The target is a DUF1850 domain-containing protein from Betaproteobacteria: MDICFSLVVGAALVARLPSPVTLSWRHSVEHVLIEEEWTASRQGLAMVSSSTDGLGAGIDIPDDARLVANRWTFRPALAPQAQVQLANSRFALGYAVCWPGGCAQLVDLAGGWDRAVRMALCDEDADGLAMPGARSVVYSRPEFHGSQRFR

The starting design is a 93-residue minibinder: GRTRAERREALRRRLVRLLRAAREALGIENKRDKRQLDQAISIIEYNDDAVDALLEEADKSPEAAVDFFEQNFLAGPDQPVTREQLLEIFAQQ

The two are predicted to dock like this:
């Protein structure tokens, strides 16, 4: 079951990726790398794993978290979601999106900054659309893009 | 009339106060939303360009500023900050 990424404004499909998908982002204050593994099922999108390479203000982990390869790893208590909005702000460091076949930066999938992206289960009608920008899946090792303030 | 710098600092304080109150209201099951709010708070606290961009939208209308804020600073499955709360803040600009 695939995960679809579309622009919040206008609903244009920008990527269709196989499950699972890993979202990675760096916290702007603590500078820790946060990774979230998401899967698609009939119940919706589930975050099946979360990990961080450090602790700090605003980074809470449960008591049952385990240290795996220098990352604090746990199974989140978050219920399955119908959709997840991802901020794609030029003022933030951005998201990397990884799937079994590769990785891309969310800003590249969206065709630019300041274009919020919705992650959701795919539907049949989305596959039938010509996908302007949806073919922007980039197979490369992602690096975190900073806004102009992160050089 | 206040200066632009004074307007920036006033907007920053009001937004951070609102966002921190929303963060404090979230339960333990909302850890992802807490992380997203902390990132938004950090940007608003430390990035003058972000607050200036919000002021530019507020100069157009409170609704434009709220639209920009919701798309750029709020993420996650639930949004603990309401559109009405944001409209009130941006209407003061």
């Amino acid at each position: 079951m695939d995960i679809c990424f579309s622009l919040v404004v206008g609903a244009a499909l920008v990527a269709r990726l196989p499950s699972p998908v890993t979202l990675s982002w760096r916290h702007s204050v603590e500078h820790v790398l946060i990774e979230e593994e998401w899967t698609a099922s009939r119940q919706g999108l589930a975050m099946v794993s979360s990990s961080t390479d450090g602790l700090g203000a605003g980074i809470d982990i449960p008591d049952d978290a385990r240290l795996v390869a220098n990352r604090w790893t746990f199974r989140p208590a978050l219920a399955p979601q119908a959709q997840v909005q991802l901020a794609n702000s030029r003022f933030a460091l951005g998201y990397a999106v990884c799937w079994p076949g590769g990785c891309a930066q969310l800003v590249d999938l969206a065709g630019g900054w300041d274009r919020a992206v919705r992650m959701a289960l795919c539907d049949e009608d989305a596959d039938g659309l010509a996908m302007p920008g949806a073919r922007s899946v980039v197979y490369s090792r992602p690096e975190f893009h900073g806004s102009q303030r992160f050089r | 009339g206040r200066t632009r710098a004074e307007r920036r600092e006033a907007l920053r304080r009001r937004l951070v106060r609102l966002l921190r109150a929303a963060r404090e209201a979230l339960g333990i099951e909302n850890k992802r939303d807490k992380r997203q709010l902390d990132q938004a708070i950090s940007i608003i606290e430390y990035n003058d360009d972000a607050v200036d961009a919000l002021l530019e939208e507020a100069d157009k209308s409170p609704e434009a500023a709220v639209d920009f804020f919701e798309q750029n600073f709020l993420a996650g499955p639930d949004q603990p900050v309401t559109r009405e709360q944001l409209l009130e803040i941006f209407a003061q600009q």

The site spans strands and loops of the target. Binder helix 2 places Arg32 and Arg35 against the target's acidic Glu36, while several hydrophobic binder residues gather around Phe91 in a target loop. Further along the binder, backbone groups hydrogen-bond to target Gln85. All structures and binding effects here are computed, with none measured by experiment.

Each round makes changes to the parent, the best binder so far.

Round 1. Should I expect p.Asn72Tyr + p.Phe73Tyr to leave predicted binding intact, or alter it?

Result: Alter it, much for the worse. In the parent, Asn72 of helix 4 rests against target Ser89 and Asp114, and the following loop residue, Phe73, against target Phe91. The variant cannot be placed reliably on the target. Extra bulk or a buried hydroxyl may be responsible, but the two changes cannot be separated.

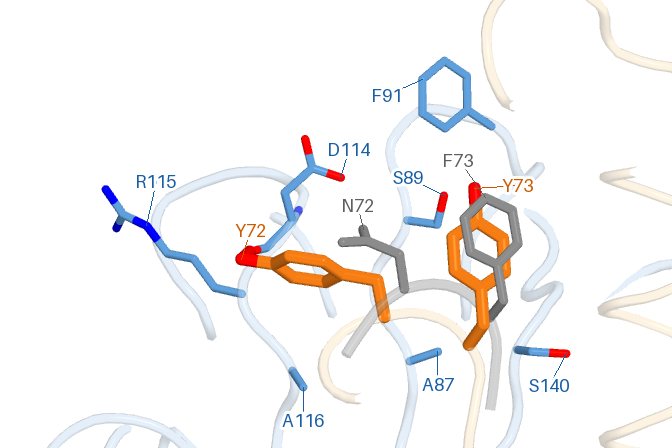
Binder changes p.Asn72Tyr + p.Phe73Tyr near target Ser89, Phe91 and Asp114, with old side chains gray, new ones orange and target residues blue. In every panel, a dashed line is a polar contact in that particular model; the discussion ignores those that don't recur across predictions.

Round 2. Is it correct to say that p.Asp38Arg + p.Asn72Tyr outperforms the parent in predicted binding?

Result: Incorrect; it is predicted to underperform badly. Binder Asp38, in helix 2, only grazes target His27 and Gly58, and the variant has no dependable binding arrangement. Tyrosine again replaces binder Asn72, suggesting limited room there, although the charge reversal could also matter.

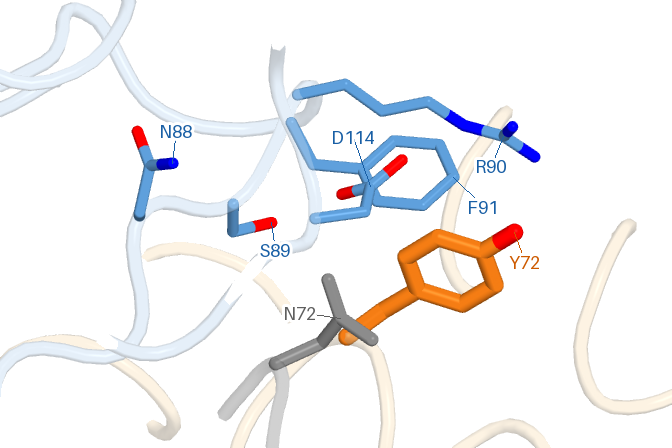
The p.Asn72Tyr change beside target Ser89, Arg90 and Asp114.

Round 3. If we make p.Arg35His + p.Ala50Ser + p.Glu70Asp + p.Phe73Ser, do we lose predicted affinity?

Result: Yes, predicted affinity falls steeply. Parent Arg35 forms a salt bridge with target Glu36 and a hydrogen bond to target Ser50. Binder Ala50 and Phe73 meet target Phe91, and binder Glu70 bonds through its backbone to target Gln85. No trustworthy complex emerges. Histidine, shorter and mostly uncharged, probably cannot keep the bridge, and serines offer an aromatic ring little hydrophobic surface.

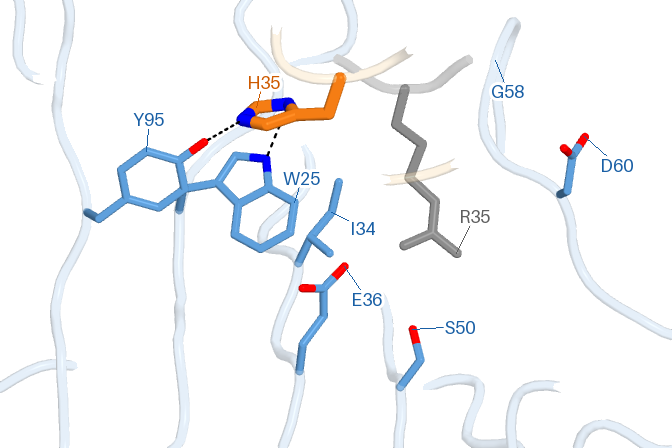
The p.Arg35His change among target Trp25, Glu36 and Ser50.

Round 4. How would you categorise p.Ser42Phe + p.Ala50Phe in the model: affinity-enhancing, affinity-reducing or affinity-neutral?

Result: Strongly affinity-reducing, as modelled. Parent Ser42, in helix 2, hydrogen-bonds to target Ser28 and touches target Val29, while Ala50 of binder helix 3 meets target Phe91. The variant's placement is uncertain; two large rings may not fit where small residues lie close to the target.

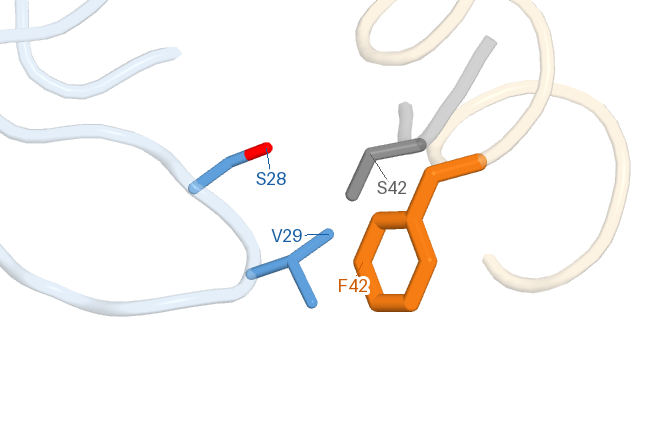
The p.Ser42Phe change beside target Ser28 and Val29.

Round 5. Should I expect p.Asp49Ala + p.Phe73Arg to preserve computed binding, or alter it?

Result: Alter it, with a large predicted loss. Parent Asp49, in helix 3, merely brushes target Phe91, whereas parent Phe73 lies against it. With no reliable complex to inspect, a reasonable guess is that charged arginine is a poor substitute in this aromatic pairing.

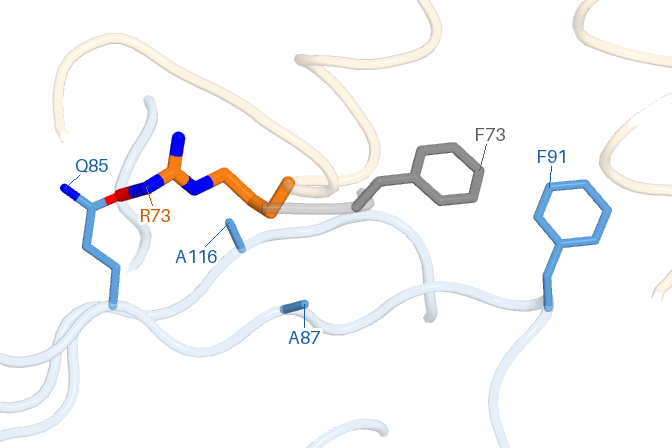
The p.Phe73Arg change near target Ala87 and Phe91.

Round 6. Is it correct that p.Gln36Lys + p.Ile43Val + p.Gln71Leu + p.Phe73Tyr beats the parent in modelled binding?

Result: Incorrect; the prediction is far worse. Parent Gln36 hydrogen-bonds to target Tyr95, parent Ile43 covers target Phe91 and Ala92, and parent Gln71 makes only glancing contact. The variant finds no convincing fit. Shortening binder Ile43 and adding a hydroxyl to binder Phe73 could both disturb the hydrophobic cluster.

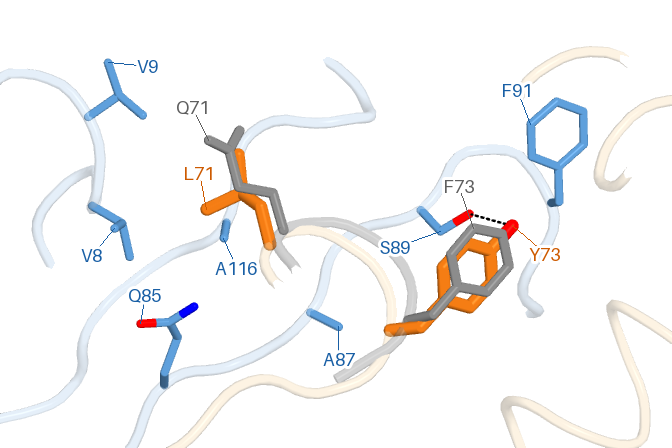
The p.Gln71Leu + p.Phe73Tyr changes near target Val9, Ala87 and Phe91.

Round 7. If we make p.Gln39Lys + p.Phe68Asn, do we lose computed affinity?

Result: Yes, computed affinity drops sharply. Parent Gln39, in helix 2, skims target Trp25 through Ser28, and Phe68 of binder helix 4 leans on target Phe91. The new contacts cannot be trusted, but losing a ring, adding a charge, or both could explain the drop.

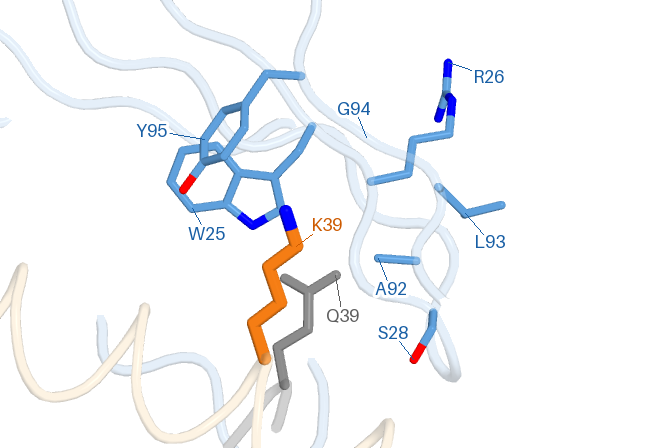
The p.Gln39Lys change near target Trp25, Arg26 and Ser28.

Round 8. Is p.Asp49Ser + p.Leu74Ile predicted to be affinity-enhancing, affinity-reducing or affinity-neutral?

Result: Affinity-reducing, by a wide predicted margin. Parent Asp49 hardly reaches the target, and Leu74 in the binder loop bonds to target Gln85 through its backbone, which isoleucine shares. These contacts do not explain why the variant lacks a reliable placement.

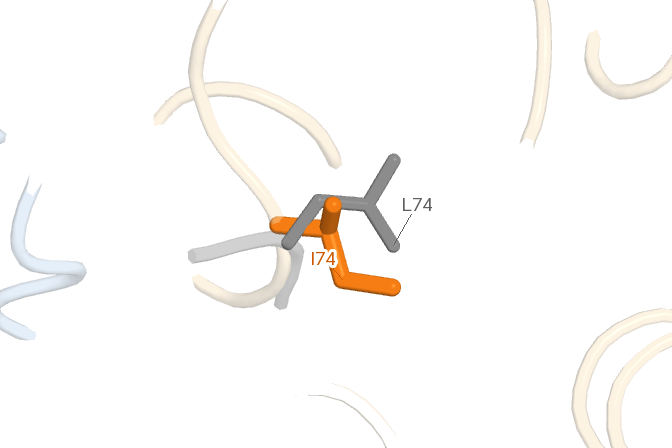
The p.Leu74Ile change, with no target residue close enough to draw.

Round 9. Should I expect p.Asp49Trp + p.Glu70Gln to leave modelled binding intact, or alter it?

Result: Alter it; modelled binding is much poorer. No credible complex emerges. Tryptophan may crowd target Phe91, while glutamine removes a charge from binder helix 4, though it could in principle keep the backbone bond to target Gln85. The starting design remains the parent.

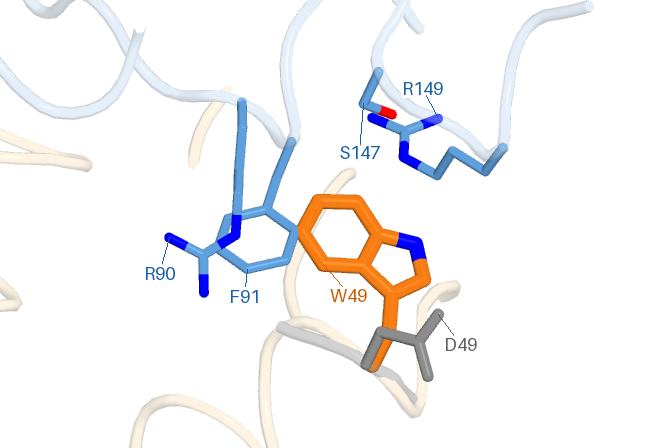
The p.Asp49Trp change, overlaid on the parent complex, near target Arg90 and Phe91.

Round 10. Is it correct to say that p.Asp49Glu + p.Ala75Val outperforms the parent in predicted binding?

Result: Correct; it is predicted to bind better. Both positions go from marginal contact to real packing: binder Glu49 on target Phe91, and Val75 in the binder loop on target Gln85, Ala87 and Ala116. Modestly larger side chains plausibly fill gaps. The binder also shifts, so its Ile28 meets target Asp60 and its Arg35 bonds to target Gln85 and Tyr95, while its Arg32 leaves target Glu36 and Trp38. Both changes carry forward.

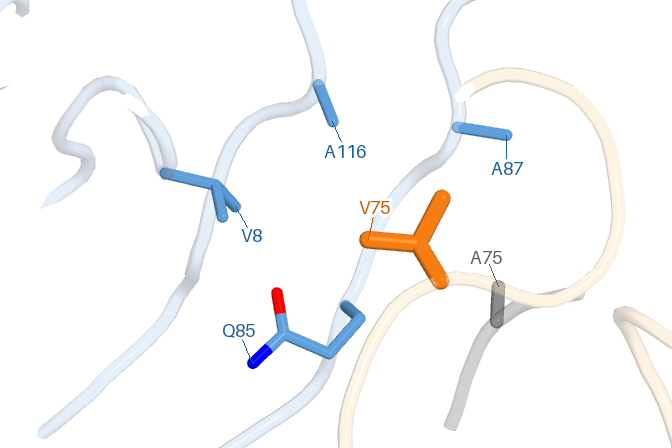
The p.Ala75Val change, with the old binder overlaid, near target Gln85, Ala87 and Ala116.

Round 11. If we make p.Lys31Ile + p.Asn47Glu + p.Gln71Asn + p.Leu74Glu, do we lose predicted affinity?

Result: No, we are predicted to gain it. In helix 2, a scarcely engaged lysine gives way to Ile31, which finds a hydrophobic partner in target Phe74. Binder position 47 loses its bond to the target Phe91 backbone, position 71 stays peripheral, and position 74 has no steady contact before or after.

The binder shifts again: its Arg32 regains target Glu36 and Trp38, its Arg23 bonds to the target Gly58 backbone, and its Arg35 releases target Gln85 and Tyr95. No single change can be credited, and all four carry forward.

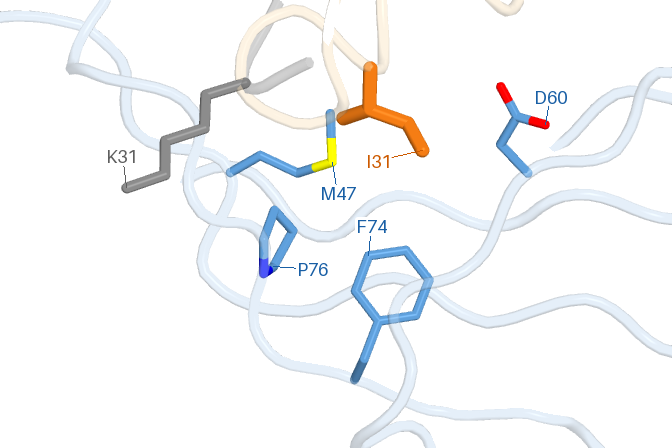
The p.Lys31Ile change, with the old binder overlaid, near target Met47, Asp60 and Phe74.

Round 12. How would you categorise the computed effect of p.Arg32Glu + p.Ile43Arg: affinity-enhancing, affinity-reducing or affinity-neutral?

Result: Severely affinity-reducing, as computed. Parent Arg32 pairs with target Glu36, bonds to target Tyr95 and lies along target Trp38, Met47 and Val84. The variant has no dependable fit. Glutamate probably repels target Glu36, and arginine brings charge to the hydrophobic contact with target Phe91 and Ala92.

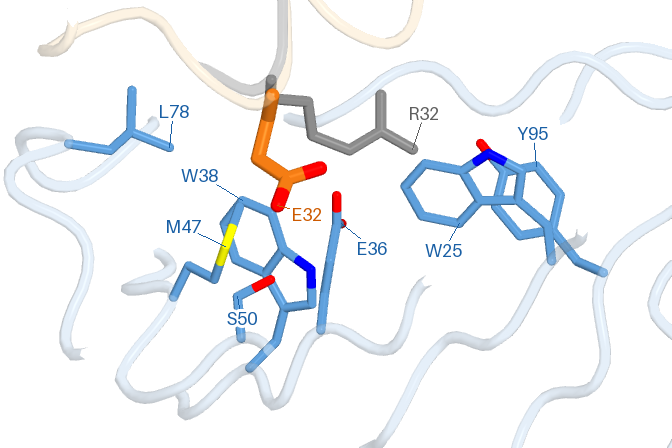
The p.Arg32Glu change, overlaid on the parent complex, near target Glu36, Trp38 and Met47.

Round 13. Should I expect p.Ile31Arg + p.Gln36Val + p.Gln39Ser + p.Ile43Tyr to preserve predicted binding, or alter it?

Result: Alter it, greatly for the worse. Parent Gln36 now has no steady partner, but the other changes replace residues touching target Phe74, Ser28, Phe91 and Ala92. The variant cannot be positioned with confidence, perhaps because several supports along helix 2 are disturbed together.

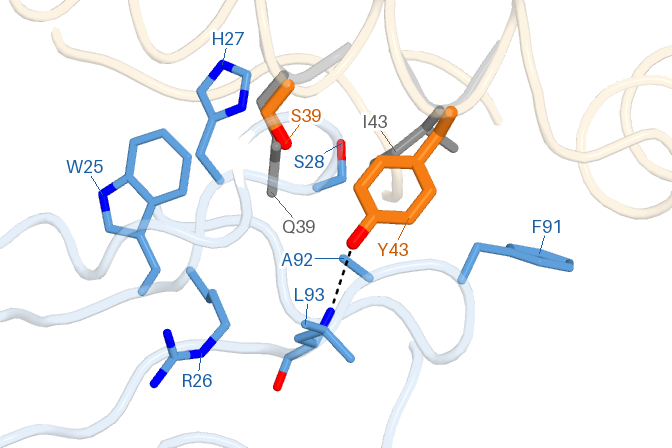
The p.Gln39Ser + p.Ile43Tyr changes near target Ser28, Phe91 and Ala92.

Round 14. Is it correct that p.Arg23Lys + p.Glu74Arg beats the parent in computed binding?

Result: Incorrect; predicted performance is on par. In helix 1, Lys23 loses arginine's bond to target Gly58 and salt bridge with target Asp60. Binder Arg74 just brushes target Gln85 and Ala87, and binder Asn72 gains a hydrogen bond to target Ser89. The lost bonds seem dispensable or compensated. The parent stays.

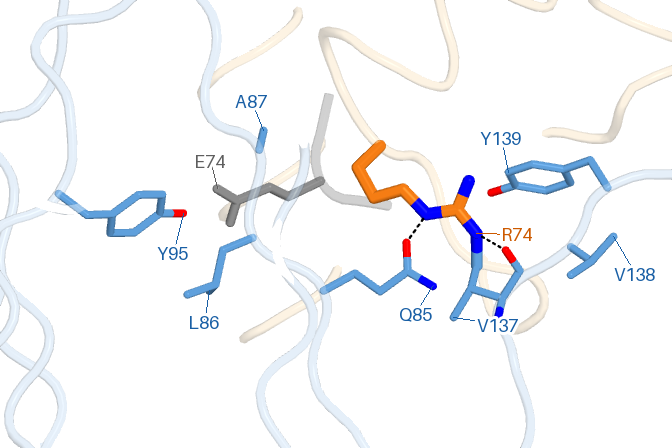
The p.Glu74Arg change near target Gln85, Ala87 and Tyr95.

Round 15. If we make p.Ile28Thr + p.Asn71Lys, do we lose modelled affinity?

Result: No, modelled affinity is roughly kept. Binder loop position 28 trades packing against target Asp60 for a faint touch on target Ala77, and binder position 71 remains at the fringe near target Ala116. Both appear to tolerate these changes, but neither change is adopted.

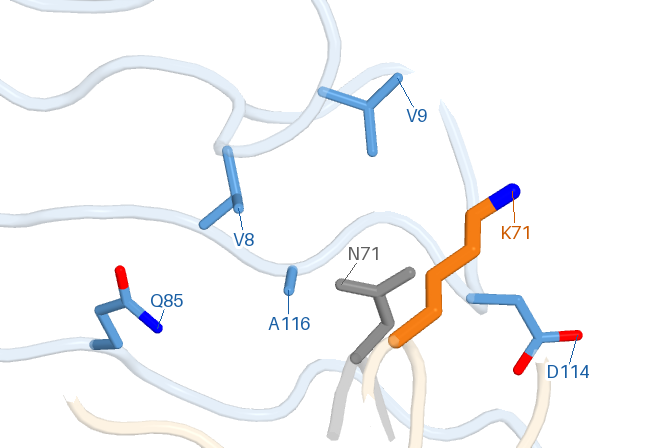
The p.Asn71Lys change near target Val9, Asp114 and Ala116.

Round 16. Is p.Arg35Leu + p.Ile43Tyr expected to be affinity-enhancing, affinity-reducing or affinity-neutral?

Result: Affinity-reducing, in the prediction. Binder Leu35 nestles among target Trp25, His27, Ile34 and Ile59 but gives up the bonds to target Glu36 and Ser50. Binder Tyr43 keeps isoleucine's partners and adds a bond to the target Phe91 backbone. Elsewhere, some contacts form while others lapse, including binder Arg32 with target Trp38. The added packing apparently does not repay the losses.

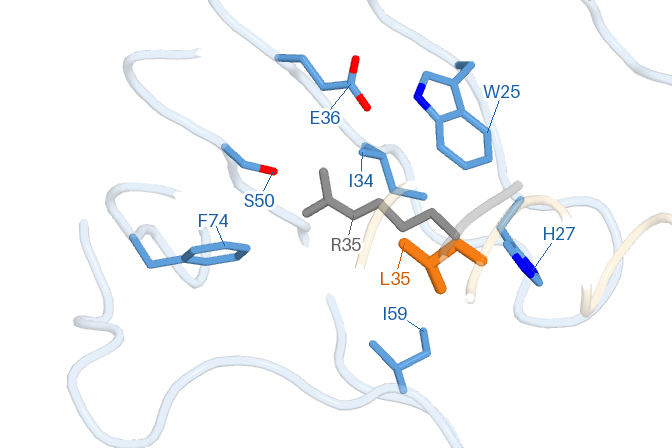
The p.Arg35Leu change among target Trp25, His27, Ile34 and Glu36.

Round 17. Should I expect p.Arg32Phe + p.Lys34Met to leave computed binding intact, or alter it?

Result: Alter it, with a large predicted decline. Binder Phe32 still touches target Trp38, Met47 and Val84, and binder Met34 still touches target Asp60. However, these helix 2 positions lose their salt bridges to target Glu36 and Asp60, suggesting that hydrophobic contact cannot replace charge pairing here.

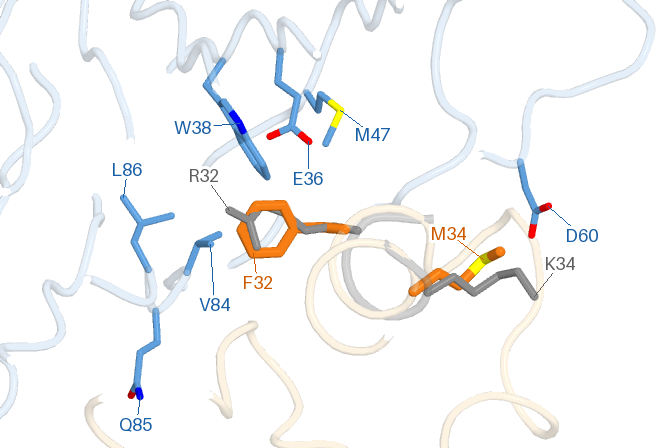
The p.Arg32Phe + p.Lys34Met changes near target Glu36, Trp38 and Asp60.

Round 18. Is it correct to say that p.Arg23Leu + p.Asp38Ser outperforms the parent in predicted binding?

Result: Correct; predicted binding improves. Binder Leu23 exchanges arginine's polar bonds for packing against target Gly58. Binder Ser38 keeps aspartate's hydrogen bond to target His27, adds another through its own backbone, bonds to the target Ala57 backbone and touches target Gly58. A small, neutral residue may let helix 2 settle closer, although neither change is tested alone. Both are kept.

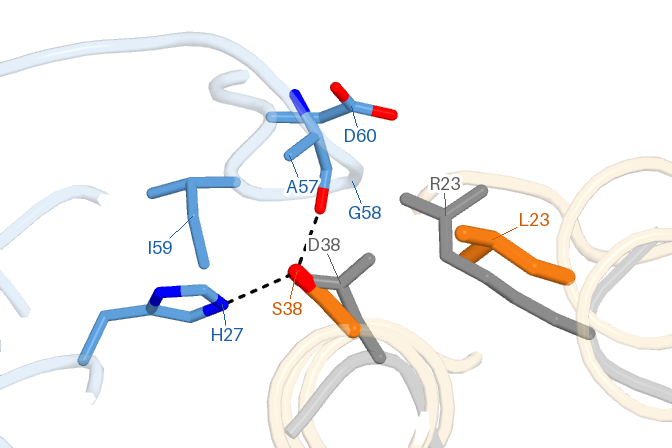
The p.Arg23Leu + p.Asp38Ser changes near target His27, Ala57 and Gly58.

The best design combines the changes from rounds 10, 11 and 18, has a confidently modelled interface, and is predicted to bind far better than the start: GRTRAERREALRRRLVRLLRAALEALGIENIRDKRQLSQAISIIEYEDEAVDALLEEADKSPEAAVDFFENNFEVGPDQPVTREQLLEIFAQQ

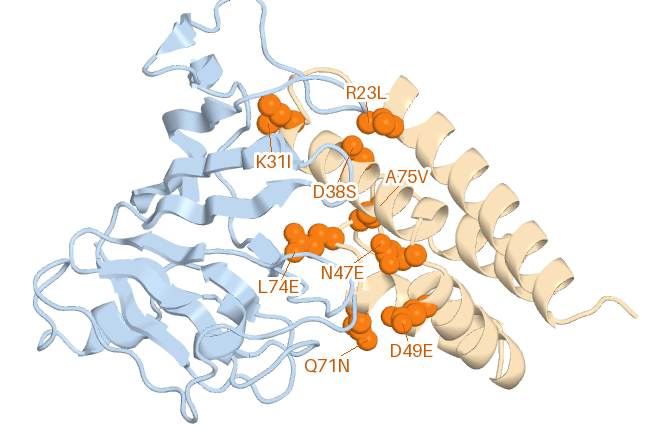
The whole final complex, with the target pale blue, the binder pale orange and side chains that differ from the start as orange spheres.

The predictions favor a binder whose helix 2 matches the target's acids with positive charges: Arg32 and Arg35 for target Glu36, and Lys34 for target Asp60. Along the same helix, they favor neutral hydrogen-bonding residues, Ser38, Gln39 and Ser42, facing target His27 through Val29, and hydrophobic Ile31 facing target Phe74.

They also favor surrounding target Phe91 with binder Ile43, a small Ala50 and aromatic Phe68, while retaining nearby Asn72 and Phe73. Moderate hydrophobic residues such as binder Leu23 and Val75 accompany predicted gains, and binder Glu74 ends up hydrogen-bonded to target Ala87 and Tyr95. Because every change comes in a group, the warnings are inferences: avoid stripping the positive charges from helix 2, forcing large rings into binder positions 42, 49, 50 or 72, or making the hydrophobic cluster around target Phe91 more polar.